# Tuning a minibinder against a tRNA-binding domain

The target is the tRNA-binding domain of the phenylalanine--tRNA ligase beta subunit from Prochlorococcus marinus: SKNVNGVVLGKVLSVLKHDGSDKLSICQVDIGTSKNLQIICGARNIKPNVYVYVATVGAKLNAVDLTIKRSEIRGVMSEGMICSLQELGLEDSSEGIEIIDEDLALKHELGTPVS

The starting design is a 77-residue minibinder: MDVPELTEEDVNAGYDEGLVDLLLVILSHRVDPEEVEQYRKAIKSGEALREFYLVYRNAKNKEELLRKMREARKKYQ

Predicted structure:
Amino acid sequence: SKNVNGVVLGKVLSVLKHDGSDKLSICQVDIGTSKNLQIICGARNIKPNVYVYVATVGAKLNAVDLTIKRSEIRGVMSEGMICSLQELGLEDSSEGIEIIDEDLALKHELGTPVS
Amino acid sequence: MDVPELTEEDVNAGYDEGLVDLLLVILSHRVDPEEVEQYRKAIKSGEALREFYLVYRNAKNKEELLRKMREARKKYQ
Repeated sequence: SKNVNGVVLGKVLSVLKHDGSDKLSICQVDIGTSKNLQIICGARNIKPNVYVYVATVGAKLNAVDLTIKRSEIRGVMSEGMICSLQELGLEDSSEGIEIIDEDLALKHELGTPVS
Repeated sequence: MDVPELTEEDVNAGYDEGLVDLLLVILSHRVDPEEVEQYRKAIKSGEALREFYLVYRNAKNKEELLRKMREARKKYQ
């Protein structure tokens, strides 16, 4: 709980390849609010229709001493970060973003804080 | 979305614009957002990519990271 602040449950709605980059995806992510977040992701395991941990702008990830910022990469705005277990402080290493088991994710509303 | 997707082995293989993109996504939450494009402009060789990656990996704190990133940018401008 003290390792993260501002991280919520989200669902990746779409994943589009960034036109100018062979490594980046532009993701639309539902966090239970009226407007989806656009998030740029470089993880190889990103895919649509998965449940993920989303660090919103201003989120603090104390395990990696990181405060999430709004940023622009190749002209595309990113409004957060899709997290790995390492970034959440739950493992020492990880191989990409954490895709949450659907049955577990469905026990909670989108936007529920991660503790 | 960051460290496990970009390794020292990746950057040792030479310049790759996609790897620069991954590094910039990683840096976008660690440096001042308005400086991200300036770093992109400085990273135009395998040597630059490796140096910026190592600064990211080896910096002990945010102050050291920002200082060394800006030093590297001046070196490669």

The target's site combines nonpolar residues (Leu24, Leu66, Ile68, Ile73, Met81) with basic ones (Lys23, Arg44, Lys69, Arg74) and acidic ones (Asp22, Asp65, Glu87). The binder meets it mainly through its second helix and N-terminal loop. Every structure and binding effect here, however plausible, is computed rather than measured.

Each design mutates the incumbent, the best design so far, and is judged against it. Residues belong to the binder unless assigned to the target.

## Design 1

The pair p.His29Glu + p.Val31Phe is predicted to make a far looser binder than the start. In the incumbent, His29 rests against target Leu66 and Ile68, and both it and the Val31 backbone hydrogen-bond to target Lys69. The variant cannot be placed reliably. A carboxylate may suit that nonpolar patch poorly, though the bulky Phe31 could also be responsible.

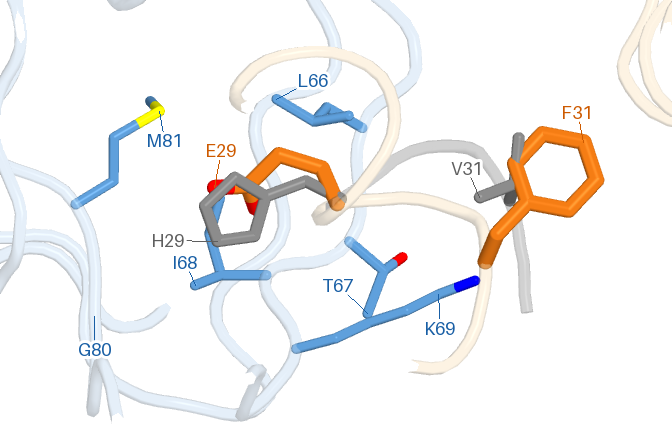
Mutations p.His29Glu + p.Val31Phe are overlaid on the incumbent's pose near target Leu66, Ile68 and Lys69, with old side chains gray, new ones orange and target residues blue. The close-ups each come from a single predicted structure, whose polar contacts are dashed; the text counts only contacts that most of the models share.

## Design 2

With p.Asp21Asn + p.Leu22His + p.His29Leu in place, the modelled binder engages the target far worse. No dependable pose emerges, so only the old contacts offer clues. Asp21 hydrogen-bonds to target Ser21 and forms a salt bridge with target Arg74, which neutral asparagine cannot reproduce. Leu22 and His29 also contact the target from helix 2, so the blame cannot be divided.

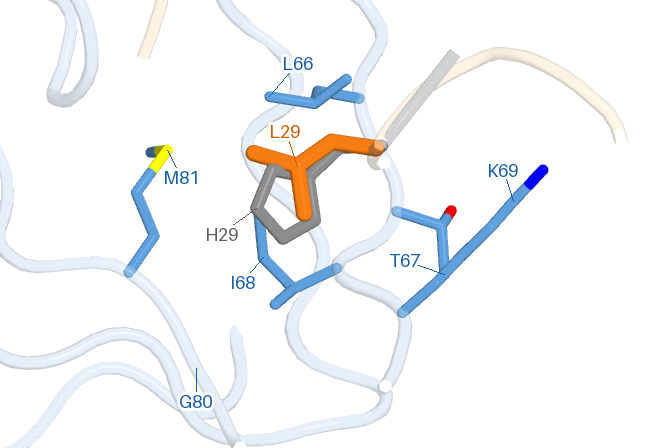
Mutation p.His29Leu is overlaid on the incumbent's pose beside target Leu66, Ile68 and Lys69.

## Design 3

The predicted effect of p.Asp2Thr + p.Pro4Ala + p.Lys62Arg on binding is a reduction. Thr2 settles against target Glu87, which Asp2 only grazed, while Ala4 stays peripheral. Arg62 keeps a positive charge near target Lys69, as lysine did. New polar contacts appear elsewhere, so the contacts do not readily explain the decline.

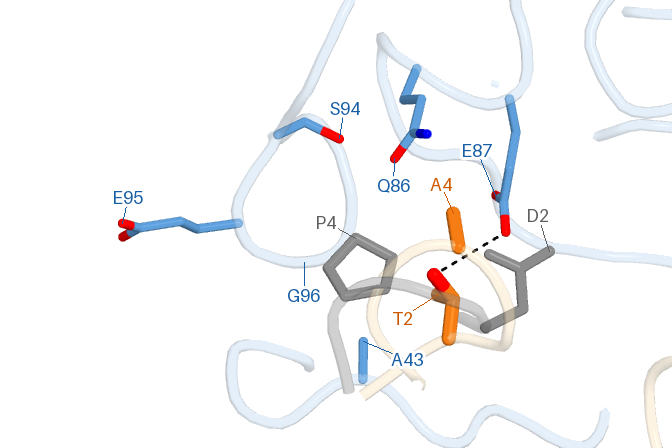
Mutations p.Asp2Thr + p.Pro4Ala appear with target Gln86 and Glu87.

## Design 4

Binding-wise, the p.Ile26Arg + p.His29Phe + p.Lys62Ser variant is predicted to be improved, and it becomes the incumbent. On helix 2, Arg26 forms a salt bridge with target Glu87, where isoleucine had no lasting partner. Phe29 gives up histidine's hydrogen bond but extends its packing beyond target Leu66 and Ile68 to target Ser71, Gly80 and Met81.

On helix 5, Ser62 removes a positive charge near target Lys69 and hydrogen-bonds to target Asp65. Each change makes chemical sense, but they arrive together and the pose shifts, so none earns sole credit.

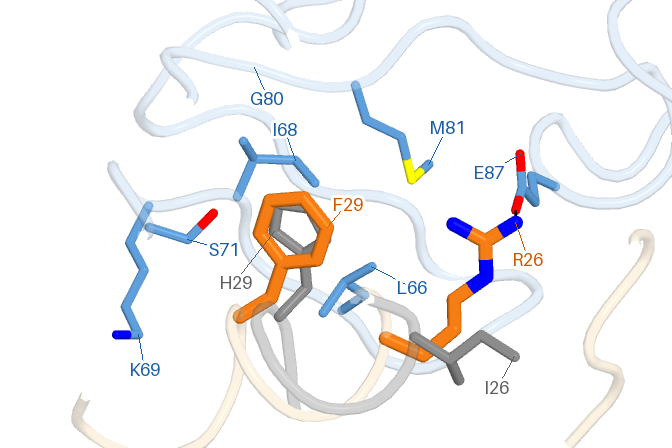
Mutations p.His29Phe + p.Ile26Arg appear with target Leu66, Ile68, Met81 and Glu87.

## Design 5

Next comes p.Leu22Val; binding holds roughly steady, per the model, and the incumbent stays. Leu22 lies against target Lys23 and Gly42, which the shorter valine only brushes. That packing may matter little, or new contacts, including Pro4 with target Gly96, may compensate.

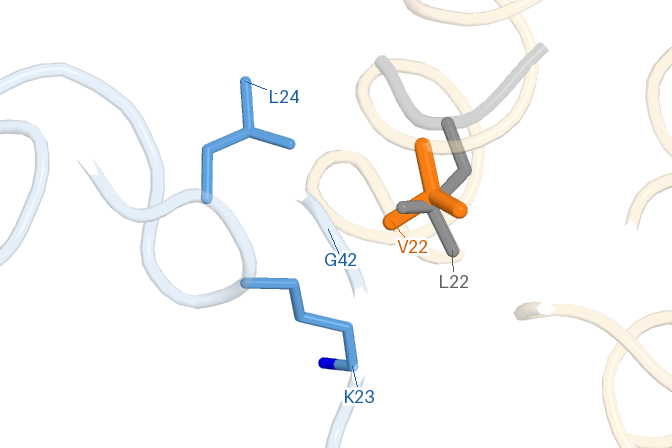
Mutation p.Leu22Val is shown with target Lys23, Leu24 and Gly42.

## Design 6

The expectation is that p.Leu22Pro + p.Val25Leu + p.Arg30Tyr greatly weakens binding. The pose shifts, with Pro22 now against target Leu24 and Leu25 exchanging that residue for target Ile40. Tyr30 keeps arginine's hydrogen bond to the backbone of target Val64 but loses the one to target Asp65. Proline lacks a backbone NH and may also distort helix 2.

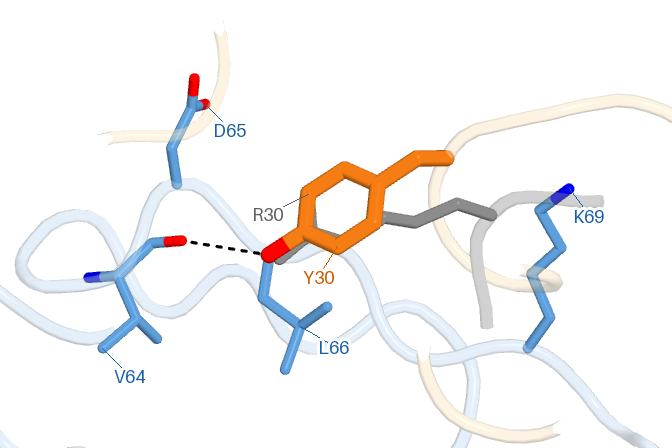
Mutation p.Arg30Tyr is shown with target Val64, Asp65 and Leu66.

## Design 7

On its own, p.Gly18Asn makes a looser binder in the prediction. Gly18, on helix 2, skims the target loop from Ser21 to Lys23. Asparagine packs there and hydrogen-bonds to target Asp22, but Asp16 and Glu17 lose their respective salt bridges to target Lys23 and Arg74. The added side chain seems to cost its neighbors more than it contributes.

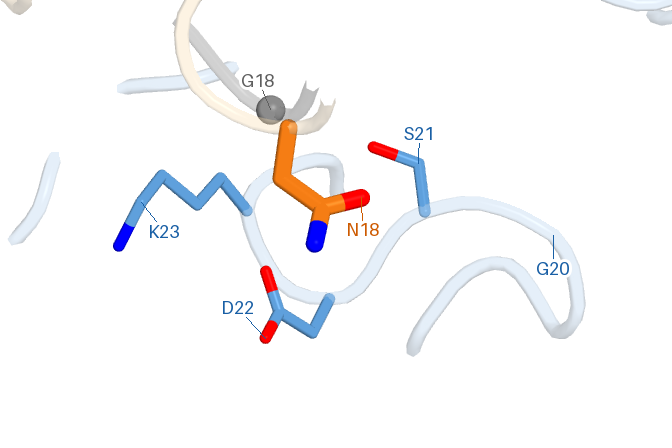
Mutation p.Gly18Asn appears beside target Asp22 and Lys23.

## Design 8

With p.Glu5Asp + p.Leu24Lys + p.Asp32Tyr in place, computed engagement of the target is far worse. In the incumbent, Glu5 lies along target Gly42 and Ala43 and makes a backbone hydrogen bond to target Arg44, while the binder's Leu24 and Asp32 hardly reach the target. The variant has no trustworthy pose, leaving the cause unresolved.

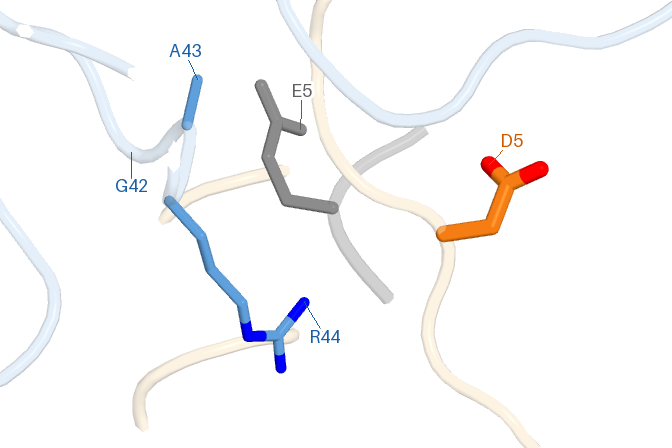
Mutation p.Glu5Asp is overlaid on the incumbent's pose beside target Gly42, Ala43 and Arg44.

## Design 9

The modelled effect of p.Phe29His + p.Arg30Tyr + p.Ser62Arg is a reduction in binding. His29 regains its hydrogen bond to target Lys69 but covers less surface than phenylalanine. Tyr30 loses the bonds to the backbone of target Val64 and Asp65, and Arg62 lacks serine's side-chain bonds to target Asp65. Any of these losses could contribute.

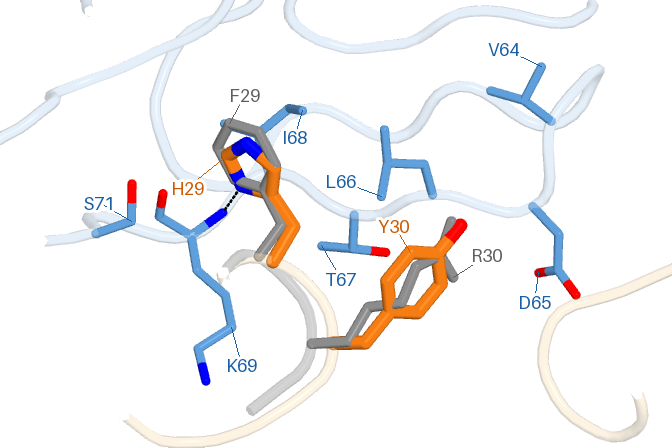
Mutations p.Phe29His + p.Arg30Tyr appear with target Val64 through Lys69 and Ser71.

## Design 10

In predicted binding, the p.Asp10Gln + p.Arg26Ile + p.Arg40Gln variant is severely impaired. Asp10, on helix 1, pairs with target Arg44, and Arg26 with target Glu87; neither replacement holds a steady contact. Gln40 still leans on target Arg74, now without charge repulsion. The lost salt bridges are the likelier cause, though neither is tested alone.

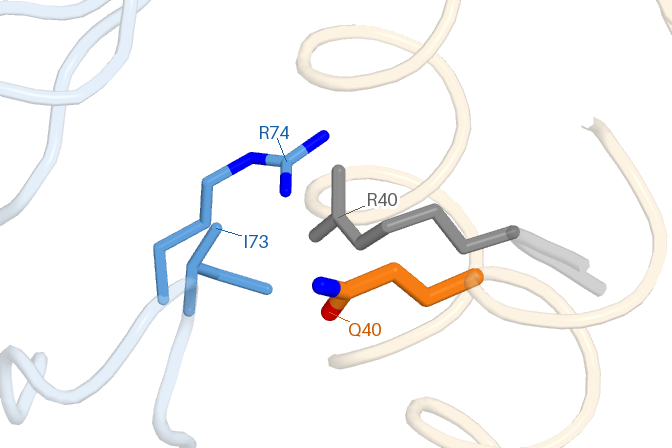
Mutation p.Arg40Gln is shown with target Ile73 and Arg74.

## Design 11

Next is p.Glu5Gly; binding rises, per the model, making this the incumbent. Glycine gives up glutamate's packing against target Gly42 and Ala43 and the backbone bond to target Arg44. Meanwhile Asp2 gains hydrogen bonds to target Gln86 and Ser94 and contact with target Ser93. Glycine's flexibility plausibly lets the N-terminal loop settle into a better position.

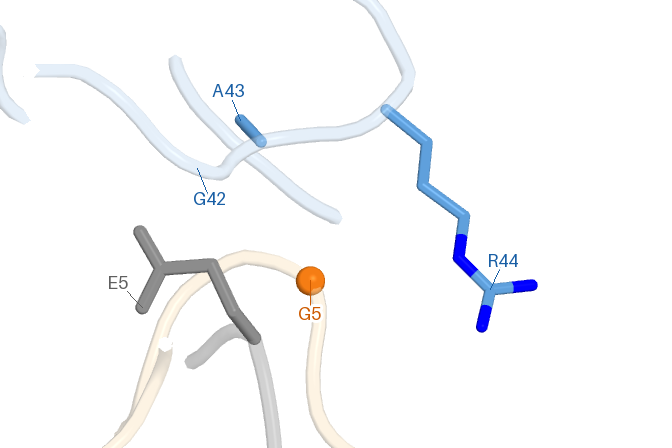
Mutation p.Glu5Gly appears beside target Gly42, Ala43 and Arg44.

## Design 12

The expectation is that p.Arg40Tyr + p.Glu63Phe leaves binding about unchanged, so neither is kept. Tyr40, on helix 3, rests against target Arg74 as arginine did, minus the like charge. Phe63 is as marginal to target Asp65 as glutamate was, so its ring apparently finds little to grip.

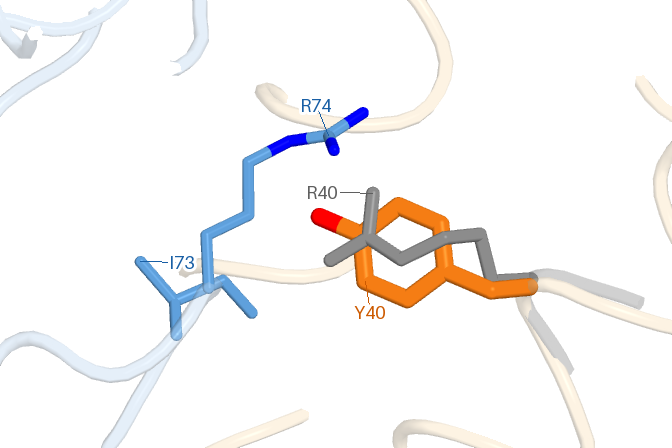
Mutation p.Arg40Tyr is shown with target Ile73 and Arg74.

## Design 13

Together, p.Met1Trp + p.Leu22Val are predicted to make a tighter binder, and both pass into the new incumbent. Met1 touches target Val64; the larger Trp1 also covers target Asp65 and hydrogen-bonds to the backbone of target Ala63. Val22 keeps contact with target Gly42 but lets go of target Lys23. Valine alone was neutral in design 5, which points to tryptophan, although the background has since changed.

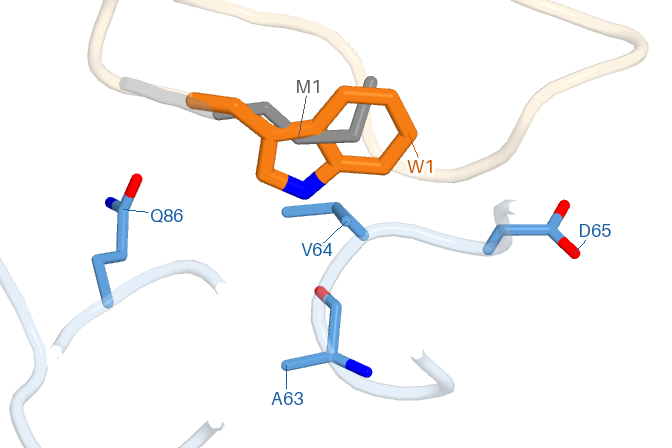
Mutation p.Met1Trp appears with target Ala63, Val64 and Asp65.

## Design 14

With p.Pro4Lys + p.Thr7Tyr + p.Glu17Tyr in place, the target is engaged far worse in the model. Lys4 keeps proline's contact with target Gly96 and bonds to target Ile82 and Glu87, while Tyr7 reaches target Arg44. However, Arg26 loses its hold on target Met81 and Ile82, and Tyr17 forfeits the salt bridge to target Arg74. Lysine may be competing for the spot Arg26 already serves.

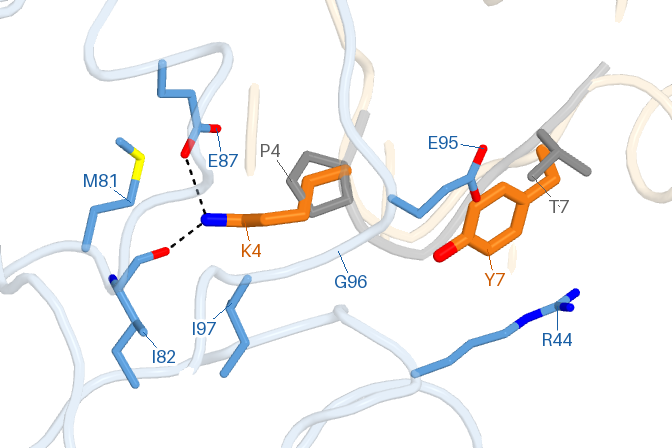
Mutations p.Pro4Lys + p.Thr7Tyr appear with target Arg44, Ile82, Glu87 and Gly96.

## Design 15

The computed effect of p.Asp2Tyr + p.Asp16Trp + p.Pro33Asn on binding is a reduction. Tyr2 retains aspartate's packing but loses its hydrogen bond to target Ser94. Trp16 drops the salt bridge to target Lys23 and finds no substitute, while Asn33 touches target Glu72 as proline did. Trading polar partners for aromatic bulk is a plausible cost.

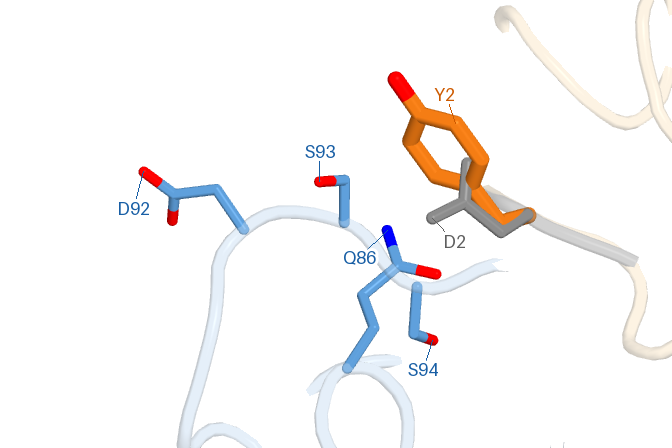
Mutation p.Asp2Tyr is shown with target Gln86, Ser93 and Ser94.

## Design 16

Binding-wise, the p.Arg40Gly variant is predicted to be essentially unchanged, and the incumbent stands. Glycine removes both arginine's packing against target Arg74 and the repulsion between them. The two effects may cancel, or both may be small.

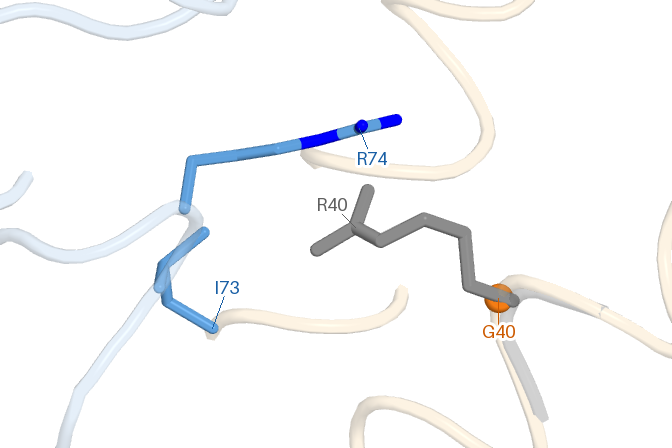
Mutation p.Arg40Gly appears beside target Ile73 and Arg74.

## Design 17

Now for p.Arg30Leu + p.Arg40Pro: modelled binding drops. Leu30 preserves contact with target Leu66 but cannot donate arginine's hydrogen bonds to the backbone of target Val64 and Asp65. Pro40 scarcely reaches target Arg74. Since glycine was tolerated at 40, suspicion falls on position 30, though proline could also disturb helix 3.

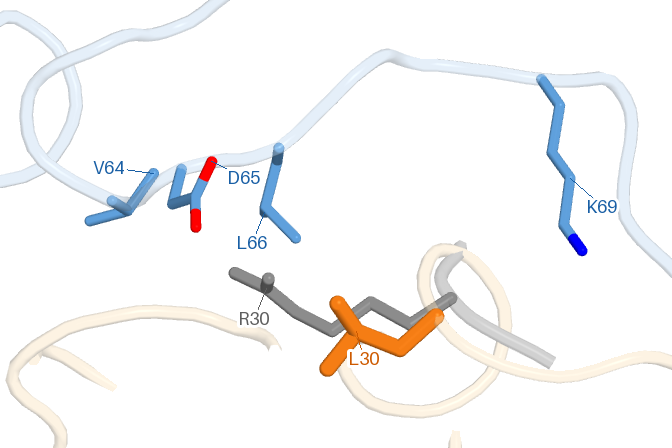
Mutation p.Arg30Leu is shown with target Val64, Asp65 and Leu66.

## Design 18

The prediction is that p.Trp1Tyr leaves binding much the same, so tryptophan stays. Tyr1 still lies against target Val64, without the hydrogen bond to target Ala63 or the packing on target Asp65. Those extras therefore look dispensable, and an aromatic ring here may be enough.

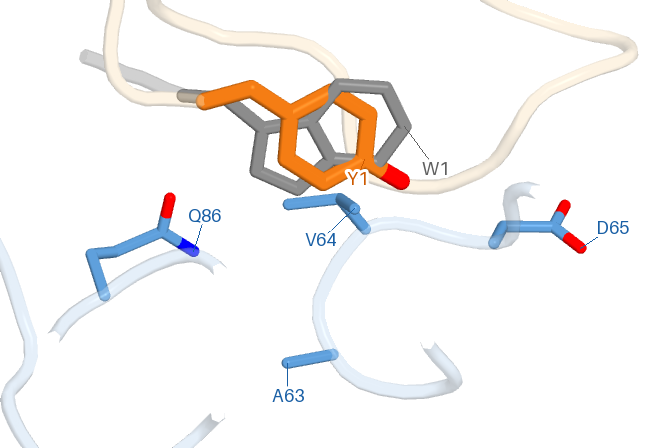
Mutation p.Trp1Tyr appears with target Ala63, Val64 and Asp65.

## Design 19

The mutation p.Arg40Met is expected to make the binder neither tighter nor looser, and is not kept. Methionine retains the packing against target Arg74 without a charge. Relieving the repulsion brings no clear benefit, suggesting that this contact matters little.

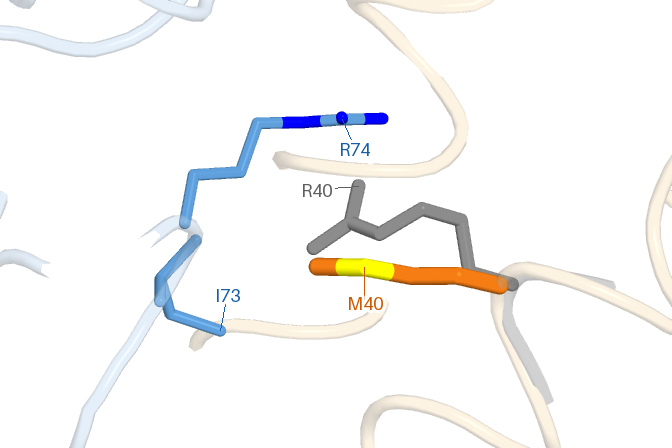
Mutation p.Arg40Met is shown with target Ile73 and Arg74.

## The overall best

Design 13 is the best of the series and is predicted to bind far better than the start. It carries p.Met1Trp + p.Glu5Gly + p.Leu22Val + p.Ile26Arg + p.His29Phe + p.Lys62Ser.

Its sequence is: WDVPGLTEEDVNAGYDEGLVDVLLVRLSFRVDPEEVEQYRKAIKSGEALREFYLVYRNAKNSEELLRKMREARKKYQ

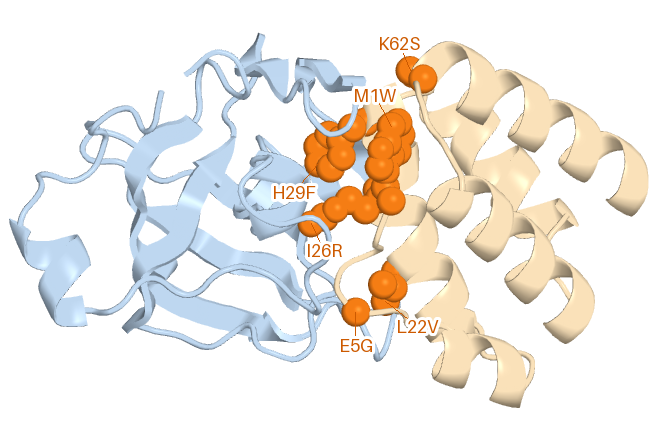
The final complex shows the target in pale blue and the binder in pale orange, with side chains that differ from the start as orange spheres.

## What this target wants

The predictions favor an interface carried by helix 2. Phe29 spreads over target Leu66, Ile68 and Met81, Arg26 pairs with target Glu87, and Arg30 donates hydrogen bonds to the backbone of target Val64 and Asp65. Acids meet the target's basic residues: Asp10 at target Arg44, Asp16 at target Lys23, and Glu17 and Asp21 at target Arg74. A small polar Ser62 sits by target Asp65. Most of this evidence comes from combined mutations, so it supports the set more firmly than any member.

In the N-terminal loop, the predictions favor an aromatic residue at 1, a hydrogen-bonding aspartate at 2 and glycine at 5. Position 22 accepts leucine or valine, and position 40 tolerates very different side chains.

They disfavor asparagine in place of Gly18, along with combinations that remove salt bridges, put a charge at 29, replace Arg30 or introduce proline into the contacting helices. A new contact appears to be worth having only if it outweighs those it displaces.